Client: The target is L-2,4-diaminobutyric acid acetyltransferase from Actinomycetes.

Target sequence: MEIVYREPTVSDASAAHELVAGTEELDLNSWYYYALMFRDFADTSMVVTVDDVFAGFVTGFVKPGDASTLFLWQTATTRDHGVAGLGLGLLTALVESVLADTGADFVEATVDPGNKAIGMQFRLLARALGADRVESPAFDAVEFAGLQHDEMTIRIGPLR

Starting minibinder: SFRANSDKEAENNVKALIKMAEEKEDKDGKTLEEKFEDLLKELMGDDDEAIEAFLKIYRKLMR

Predicted complex (target, then binder):
């Protein structure tokens, strides 16, 4: 079984869009989001293939106002890839690639604190990176129509 | 928000932790489940609700 992590191209956008469209848990973005993220933010995003089959992606960007911080936007892996810990491997590979190429020293995401699986994933990521993990408020639900829960920031670092 | 397939991702995270438990040196005669539980508690701290939920997934996978 061959696992490959690589920089995405625009040709990966359809597969990522279809993956998210096939799930009920994820916020589906337009095809345009995946196309632009993979065109213009390819160096802070990543795709994983298993035996040359598309198996997952992660999108992110270095914060415009904070060059030390990689922000992770969306990730998903396919249902049937058959690889234990593929999602963790994907996030780890992206963070390590960005750390090698930029001055980034932290990684962040915003999460639903009630999602225990995502919480575990970021704890595993912090352990894999040998870094501290800190939570802080991100978005208050009362301020956004349709937001069902307060969002928390998870910040991992310093990554040095 | 950063989200993934929550049910699938929980199972994948438990599988990742099982692999870590399998790779730990077994100097004290601990079973795989005991090593898994030790790692899970170390990882999750005092979040007993999450610990119990992930232990249930472990038991389902190992049935």
């Amino acid at each position: 079984m061959e696992i490959v992590y690589r920089e995405p191209t625009v040709s990966d956008a359809s597969a990522a869009h279809e993956l998210v469209a096939g799930t009920e848990e994820l916020d589906l973005n337009s095809w345009y989001y995946y196309a632009l993220m993979f065109r213009d933010f390819a160096d802070t995003s990543m795709v994983v293939t298993v035996d040359d089959v598309f198996a997952g992606f992660v999108t992110g960007f270095v914060k415009p106002g904070d060059a030390s911080t990689l922000f992770l936007w969306q990730t998903a892996t396919t249902r049937d890839h058959g690889v234990a810990g593929l999602g963790l491997g994907l996030l780890t590979a992206l963070v390590e690639s960005v750390l090698a190429d930029t001055g980034a020293d932290f990684v962040e995401a915003t999460v639903d604190p009630g999602n225990k699986a995502i919480g575990m994933q970021f704890r595993l990521l912090a352990r894999a990176l040998g870094a501290d993990r800190v939570e802080s408020p991100a978005f208050d639900a009362v301020e956004f129509a349709g937001l069902q829960h307060d969002e928390m920031t998870i910040r991992i670092g310093p990554l040095r | 928000s950063f989200r993934a397939n929550s049910d699938k991702e929980a199972e994948n995270n438990v599988k990742a932790l099982i692999k870590m438990a399998e790779e730990k040196e077994d100097k004290d005669g601990k079973t795989l489940e005991e090593k898994f539980e030790d790692l899970l508690k170390e990882l999750m701290g005092d979040d007993d609700e999450a610990i119990e939920a992930f232990l249930k997934i472990y038991r389902k996978l190992m049935r």

Consultant: All structures and changes in binding discussed here are predicted, not measured.

Client: What does L17W do in the first round?

Consultant: It is expected to make a much weaker binder. The binder's Leu17, in helix 1, rests against the target's Met120. With tryptophan there, the complex cannot be modelled reliably, perhaps because the large ring has no room. The starting sequence remains the working design.

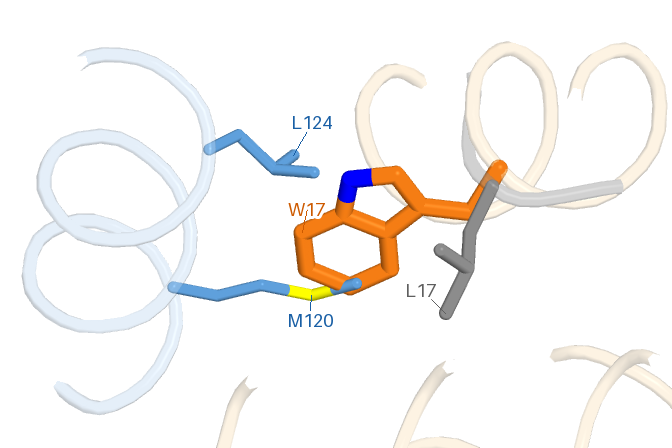
L17W, laid onto the earlier pose near the target's Met120 and Leu124, with the old side chain gray, the new one orange and target residues blue. Only one of the repeated predictions is pictured each time, with dashes for its possible hydrogen bonds; the text counts only contacts that most of the models share.

Client: What about N13A with V14A, in the same helix?

Consultant: Again, a much weaker binder is expected. The binder's Asn13 hydrogen-bonds to the backbone of the target's Ala117 and lies against Met120, Gln121 and Leu124, while its Val14 only grazes Met120. Two alanines may leave this face too bare, but with no dependable structure, neither can be singled out. Both are dropped.

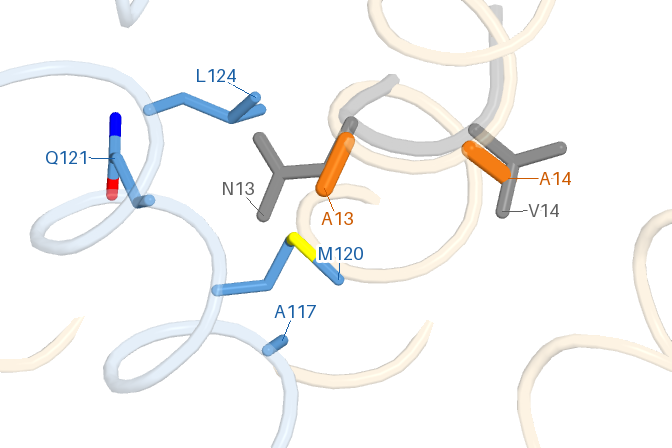
N13A and V14A beside the target's Ala117, Met120, Gln121 and Leu124.

Client: And K8R, M44Q and F54V together?

Consultant: That variant is also expected to bind far more weakly, and is set aside. The binder's Lys8 hydrogen-bonds to the backbone of the target's Arg79. Its Met44 and Phe54, in helices 2 and 3, both cover the target's Met120. Making one polar and the other smaller could erode that hydrophobic cover, though the new placement is too uncertain to tell.

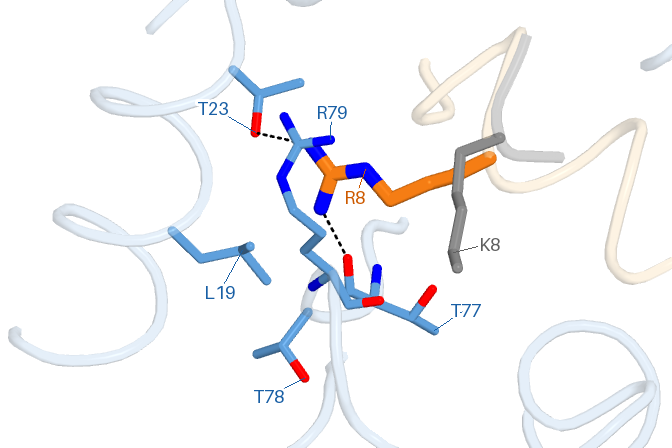
K8R near the target's Thr77, Thr78 and Arg79.

Client: How do F2W and F54Y fare?

Consultant: They are expected to give a weaker binder, so we keep neither. The binder's Phe2, in its N-terminal tail, nestles among the target's Leu72, Trp73, Leu91, Ile118 and Phe122, and its Phe54 meets Lys116, Ala117 and Met120. Both replacements add bulk and a polar group, which snug sites may not accept. No trustworthy structure emerges to show which matters.

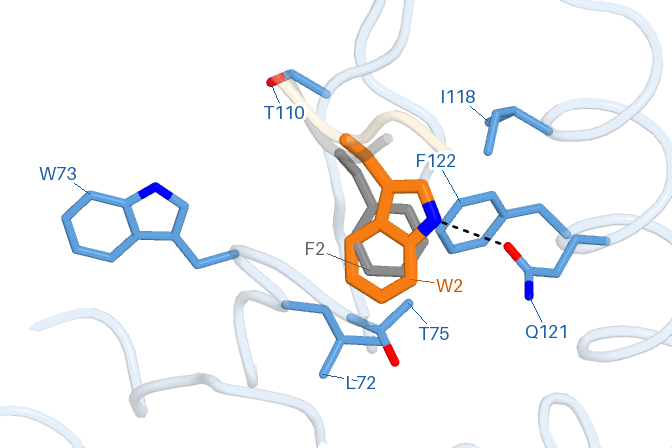
F2W among the target's Leu72, Trp73, Ile118 and Phe122.

Client: What happens with A16V?

Consultant: This one is expected to be a stronger binder, and it becomes the working design. The binder's Ala16, in helix 1, brushes the target's Gly85, and valine reaches Leu88 as well. A little more hydrophobic surface plausibly fills a gap, although both contacts are light and the binder's Asn13 eases away from the target's Gln121.

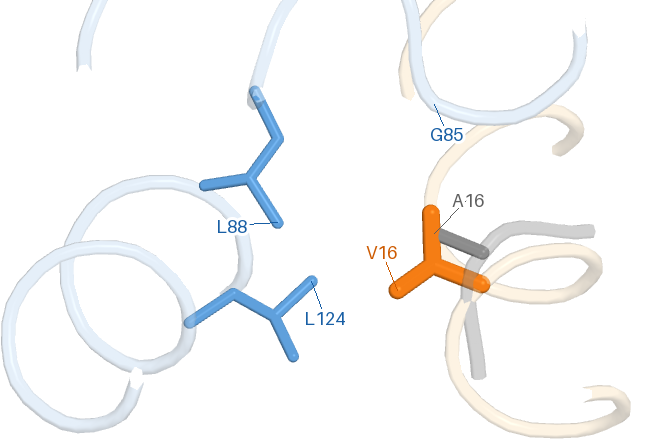
A16V near the target's Gly85, Leu88 and Leu124.

Client: Suppose we add N12D and A53M.

Consultant: A stronger binder is expected, and both carry forward. In helix 3, the binder's Ala53 had no lasting contact, whereas methionine reaches the target's Lys116, whose long side chain offers a greasy surface. The binder's Asn12 skimmed the target's His81, and aspartate also skims Val83 and Gly85. New hydrogen bonds appear from the binder's Ser6 and Glu9 to the target's Glu25 and Thr77, respectively. This round cannot divide the credit.

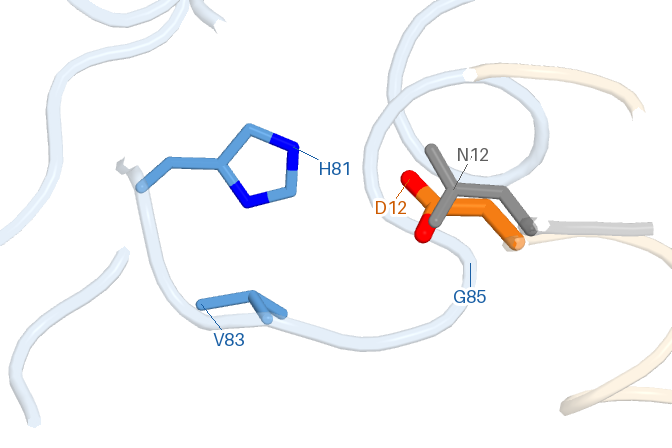
N12D beside the target's His81, Val83 and Gly85.

Client: What comes of R3Q, S6P and N13S?

Consultant: Together they are expected to make a stronger binder, and all join the working design. The binder's Arg3 had a salt bridge with the target's Asp27. Glutamine instead hydrogen-bonds to that residue's backbone, while its own main chain pairs with the target's Trp73 and Thr75, like an added strand.

The binder's Pro6 gives up serine's hydrogen bonds to the target's Glu25, but may steady the start of helix 1. Its Ser13 meets the target's Met120 and Leu124 more lightly than asparagine did, so asparagine is evidently dispensable here. The backbone pairing is an attractive explanation, though no edit is isolated.

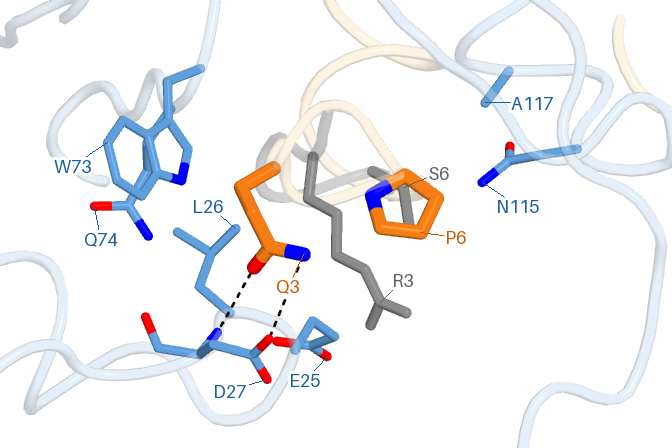
R3Q and S6P with the target's Glu25, Asp27, Trp73, Gln74 and Asn115.

Client: And A4D with D12T?

Consultant: The result is expected to be a far weaker binder, and is discarded. In the working design, the binder's Asp12 now hydrogen-bonds to the target's backbone at Gly85, Leu86, Gly87 and Leu88. A helix begins there, and its exposed amide groups suit a negative charge. Threonine loses those bonds. In the binder's tail, Asp4 presses against the target's Thr75 and Ile118, which alanine only brushed, so a charge beside a hydrophobic residue may add to the cost.

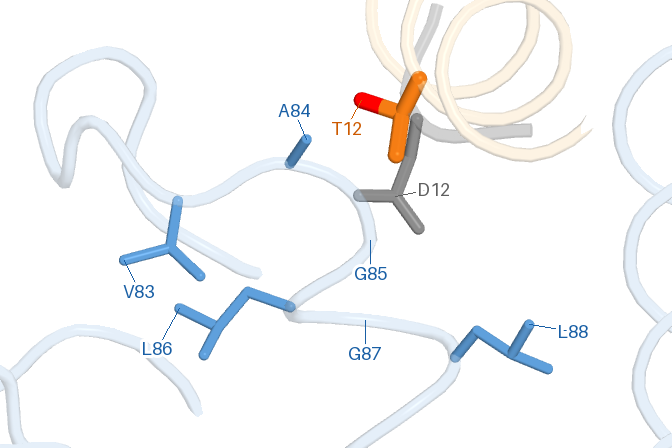
D12T beside the target's stretch from Val83 to Leu88.

Client: What about M44Q again, now with D47E?

Consultant: A weaker binder is expected, so the working design stands. The binder's Met44 lies against the target's Met120 and Arg123, and glutamine keeps only Met120. In the following binder loop, Glu47 preserves aspartate's salt bridge with the target's Lys116. That points tentatively to the loss of methionine, though the binder's Asp12 also loses its bond to the target's Leu86.

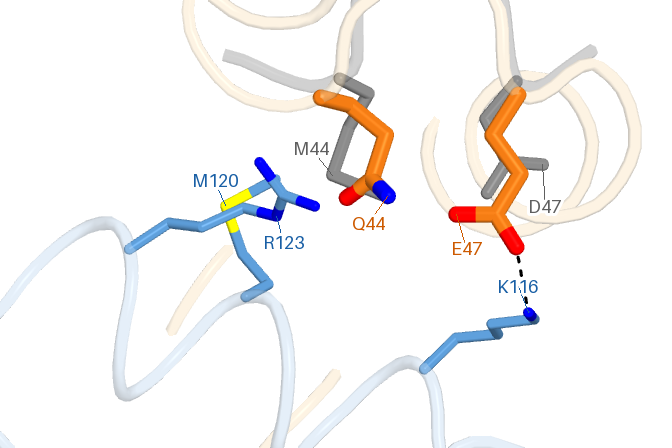
M44Q and D47E near the target's Lys116, Met120 and Arg123.

Client: How does K8L do alongside D12E?

Consultant: This pair is expected to weaken binding and is not kept. The binder's Lys8 now hydrogen-bonds to the target's Thr77, His81 and the backbone of Thr78, which leucine's side chain cannot do. Its Glu12 retains the charge but bonds only to the target's Gly85, suggesting that the extra length spoils the fit. Either loss could be responsible.

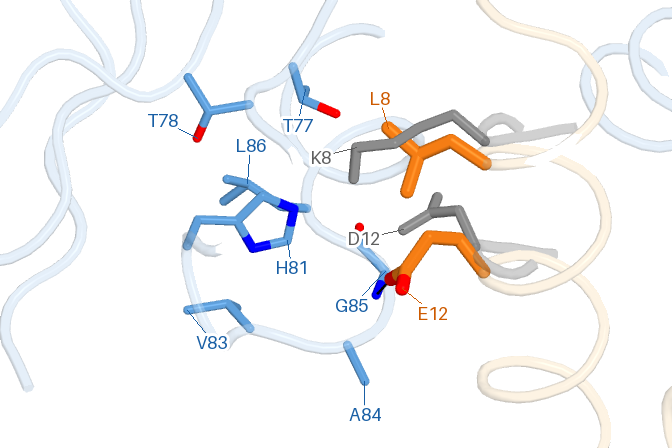
K8L and D12E near the target's Thr77, Thr78, His81 and Gly85.

Client: What does M20A do?

Consultant: On its own, it is expected to yield a weaker binder, so methionine stays. From helix 1, the binder's Met20 leans on the target's Arg127, which alanine scarcely reaches. The salt bridge between that arginine and the binder's Glu42 also disappears, as does the bond from the binder's Asp12 to the target's Leu86. Methionine may help seat this whole edge.

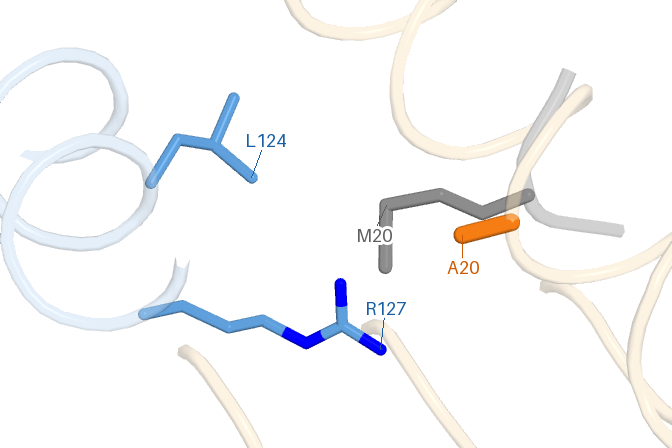
M20A near the target's Leu124 and Arg127.

Client: And L40N with E42Q, in helix 2?

Consultant: Binding is expected to be about the same, and the working design is unchanged. The binder's residue 40 only grazes the target's Met120 either way. Its Gln42 gives up the salt bridge to the target's Arg127, and its tail loses some hydrogen bonds, while its Leu43 and Glu49 gain contact with the target's Leu124 and Lys116. The bridge appears either dispensable or compensated for.

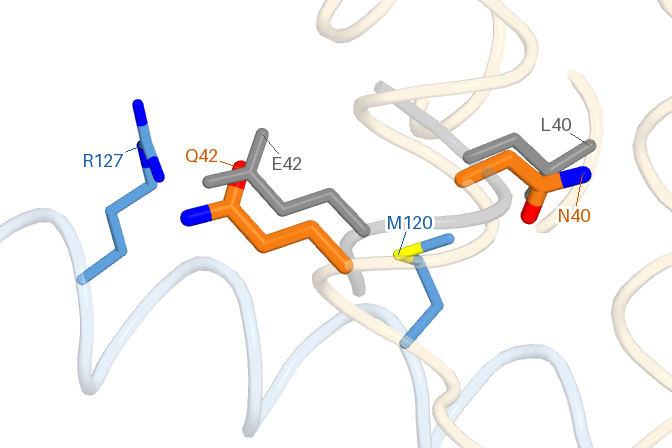
L40N and E42Q with the target's Met120 and Arg127.

Client: What if we make D12N alone?

Consultant: Going back to asparagine is expected to give a weaker binder, so aspartate remains. Despite its similar size, the binder's Asn12 keeps no steady hold on the target's Gly85 to Leu88 backbone. The binder's Lys8, Lys15 and Val16 also lose contacts, with the target's Thr77, Ala84 and Leu88, respectively. This isolates position 12 and, with the threonine and glutamate variants, suggests that both charge and short reach matter.

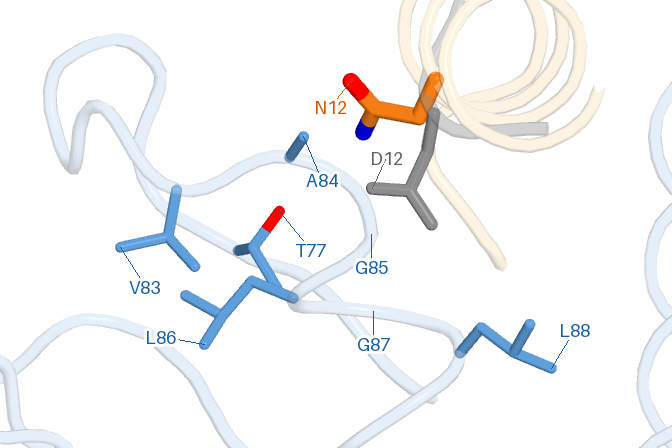
D12N near the target's Thr77 and Val83 to Leu88.

Client: How about N5S and D7A?

Consultant: With these, the design is expected to be a stronger binder, and both are adopted. The binder's Asp7 sat close to the target's Glu25, negative beside negative. Alanine removes that repulsion, and its backbone hydrogen-bonds to Glu25. The binder's Ser5 keeps asparagine's hydrogen bond to the same glutamate while losing contact with the target's Thr23. Charge relief is a likely reason, though the edits are not separated.

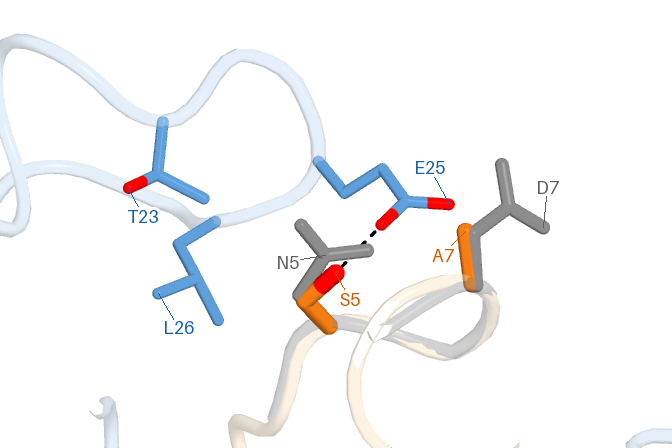
N5S and D7A beside the target's Thr23, Glu25 and Leu26.

Client: What does D48E change?

Consultant: It is expected to be neither a stronger nor a weaker binder, and is not taken up. This binder position in helix 3 makes no lasting contact with the target as either residue, and the charge is the same.

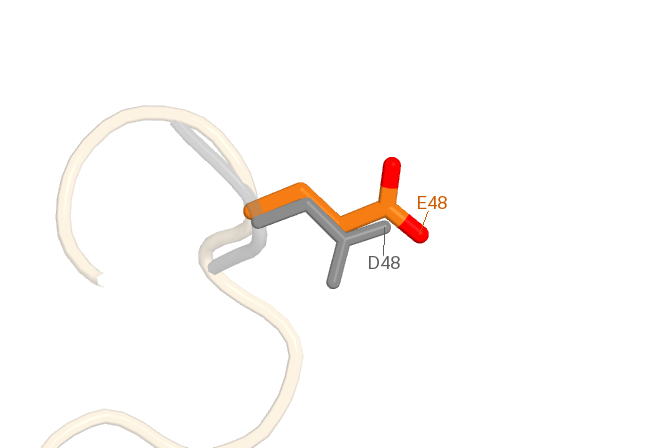
D48E, with no target residue close enough to be drawn.

Client: And E11I, L17I and A50G?

Consultant: We expect a weaker binder from these, and none is kept. The binder's residue 11 stays clear of the target. Its Ile17 retains leucine's contact with the target's Met120 and adds Leu124, but its Gly50 largely loses alanine's contact with Lys116 and may loosen helix 3. The binder's Asp12 also loses its bonds to the target's Leu86 and Gly87. The blame cannot be assigned to one edit.

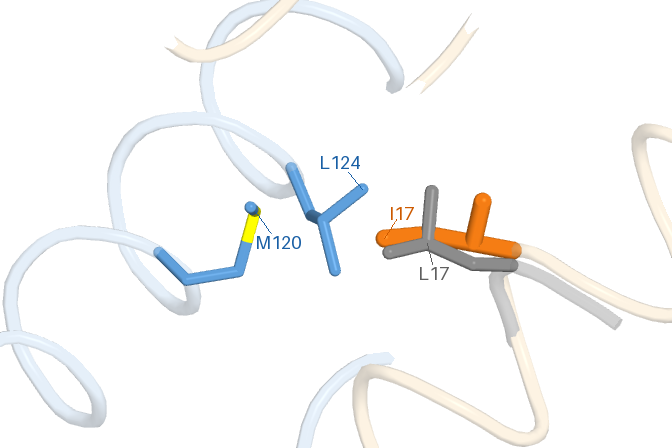
L17I beside the target's Met120 and Leu124.

Client: Which design is best overall?

Consultant: The working design carrying R3Q, N5S, S6P, D7A, N12D, N13S, A16V and A53M. It is expected to be a much stronger binder than the start, and its interface is modelled with confidence.

Final sequence: SFQASPAKEAEDSVKVLIKMAEEKEDKDGKTLEEKFEDLLKELMGDDDEAIEMFLKIYRKLMR

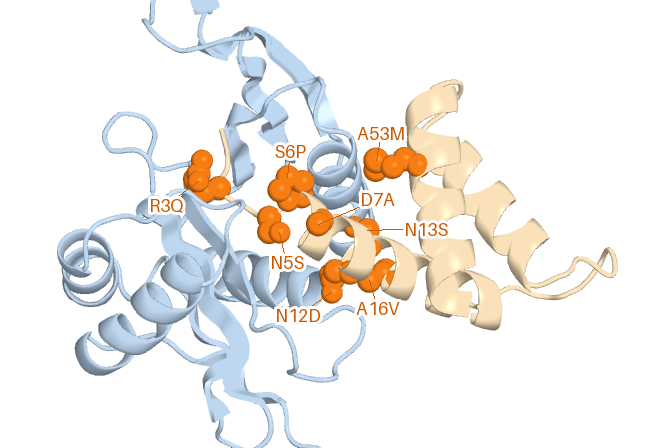
The whole final complex, with the target pale blue, the binder pale orange and side chains that differ from the start as orange spheres.

Client: So what does this target want from a binder?

Consultant: The predictions favor a tail that sets Phe2 in the hydrophobic pocket around the target's Leu72, Trp73 and Phe122, with Gln3 pairing its backbone against the target's strand. Near the target's Glu25, they favor small, uncharged residues at binder positions 5 and 7.

In helix 1, the clearest preference is for Asp12, short and negative, at the target's Gly85 to Leu88 backbone. Around it, the binder's Lys8 supplies hydrogen bonds to the target's Thr77 and His81, and its Val16 adds modest hydrophobic bulk against Leu88.

Along the target's helix from Lys116 to Arg127, the predictions favor hydrophobic cover from the binder's Leu17, Met20, Leu43, Met44, Met53 and Phe54, with an acidic residue 47 beside the target's Lys116.

They argue against tryptophan at binder position 17, alanine at 20, and asparagine, threonine or glutamate at 12. Less certainly, since these edits came in groups, they discourage a larger ring at 2, replacing Lys8 or Phe54, a polar residue at 44, and negative charge at 4 or 7.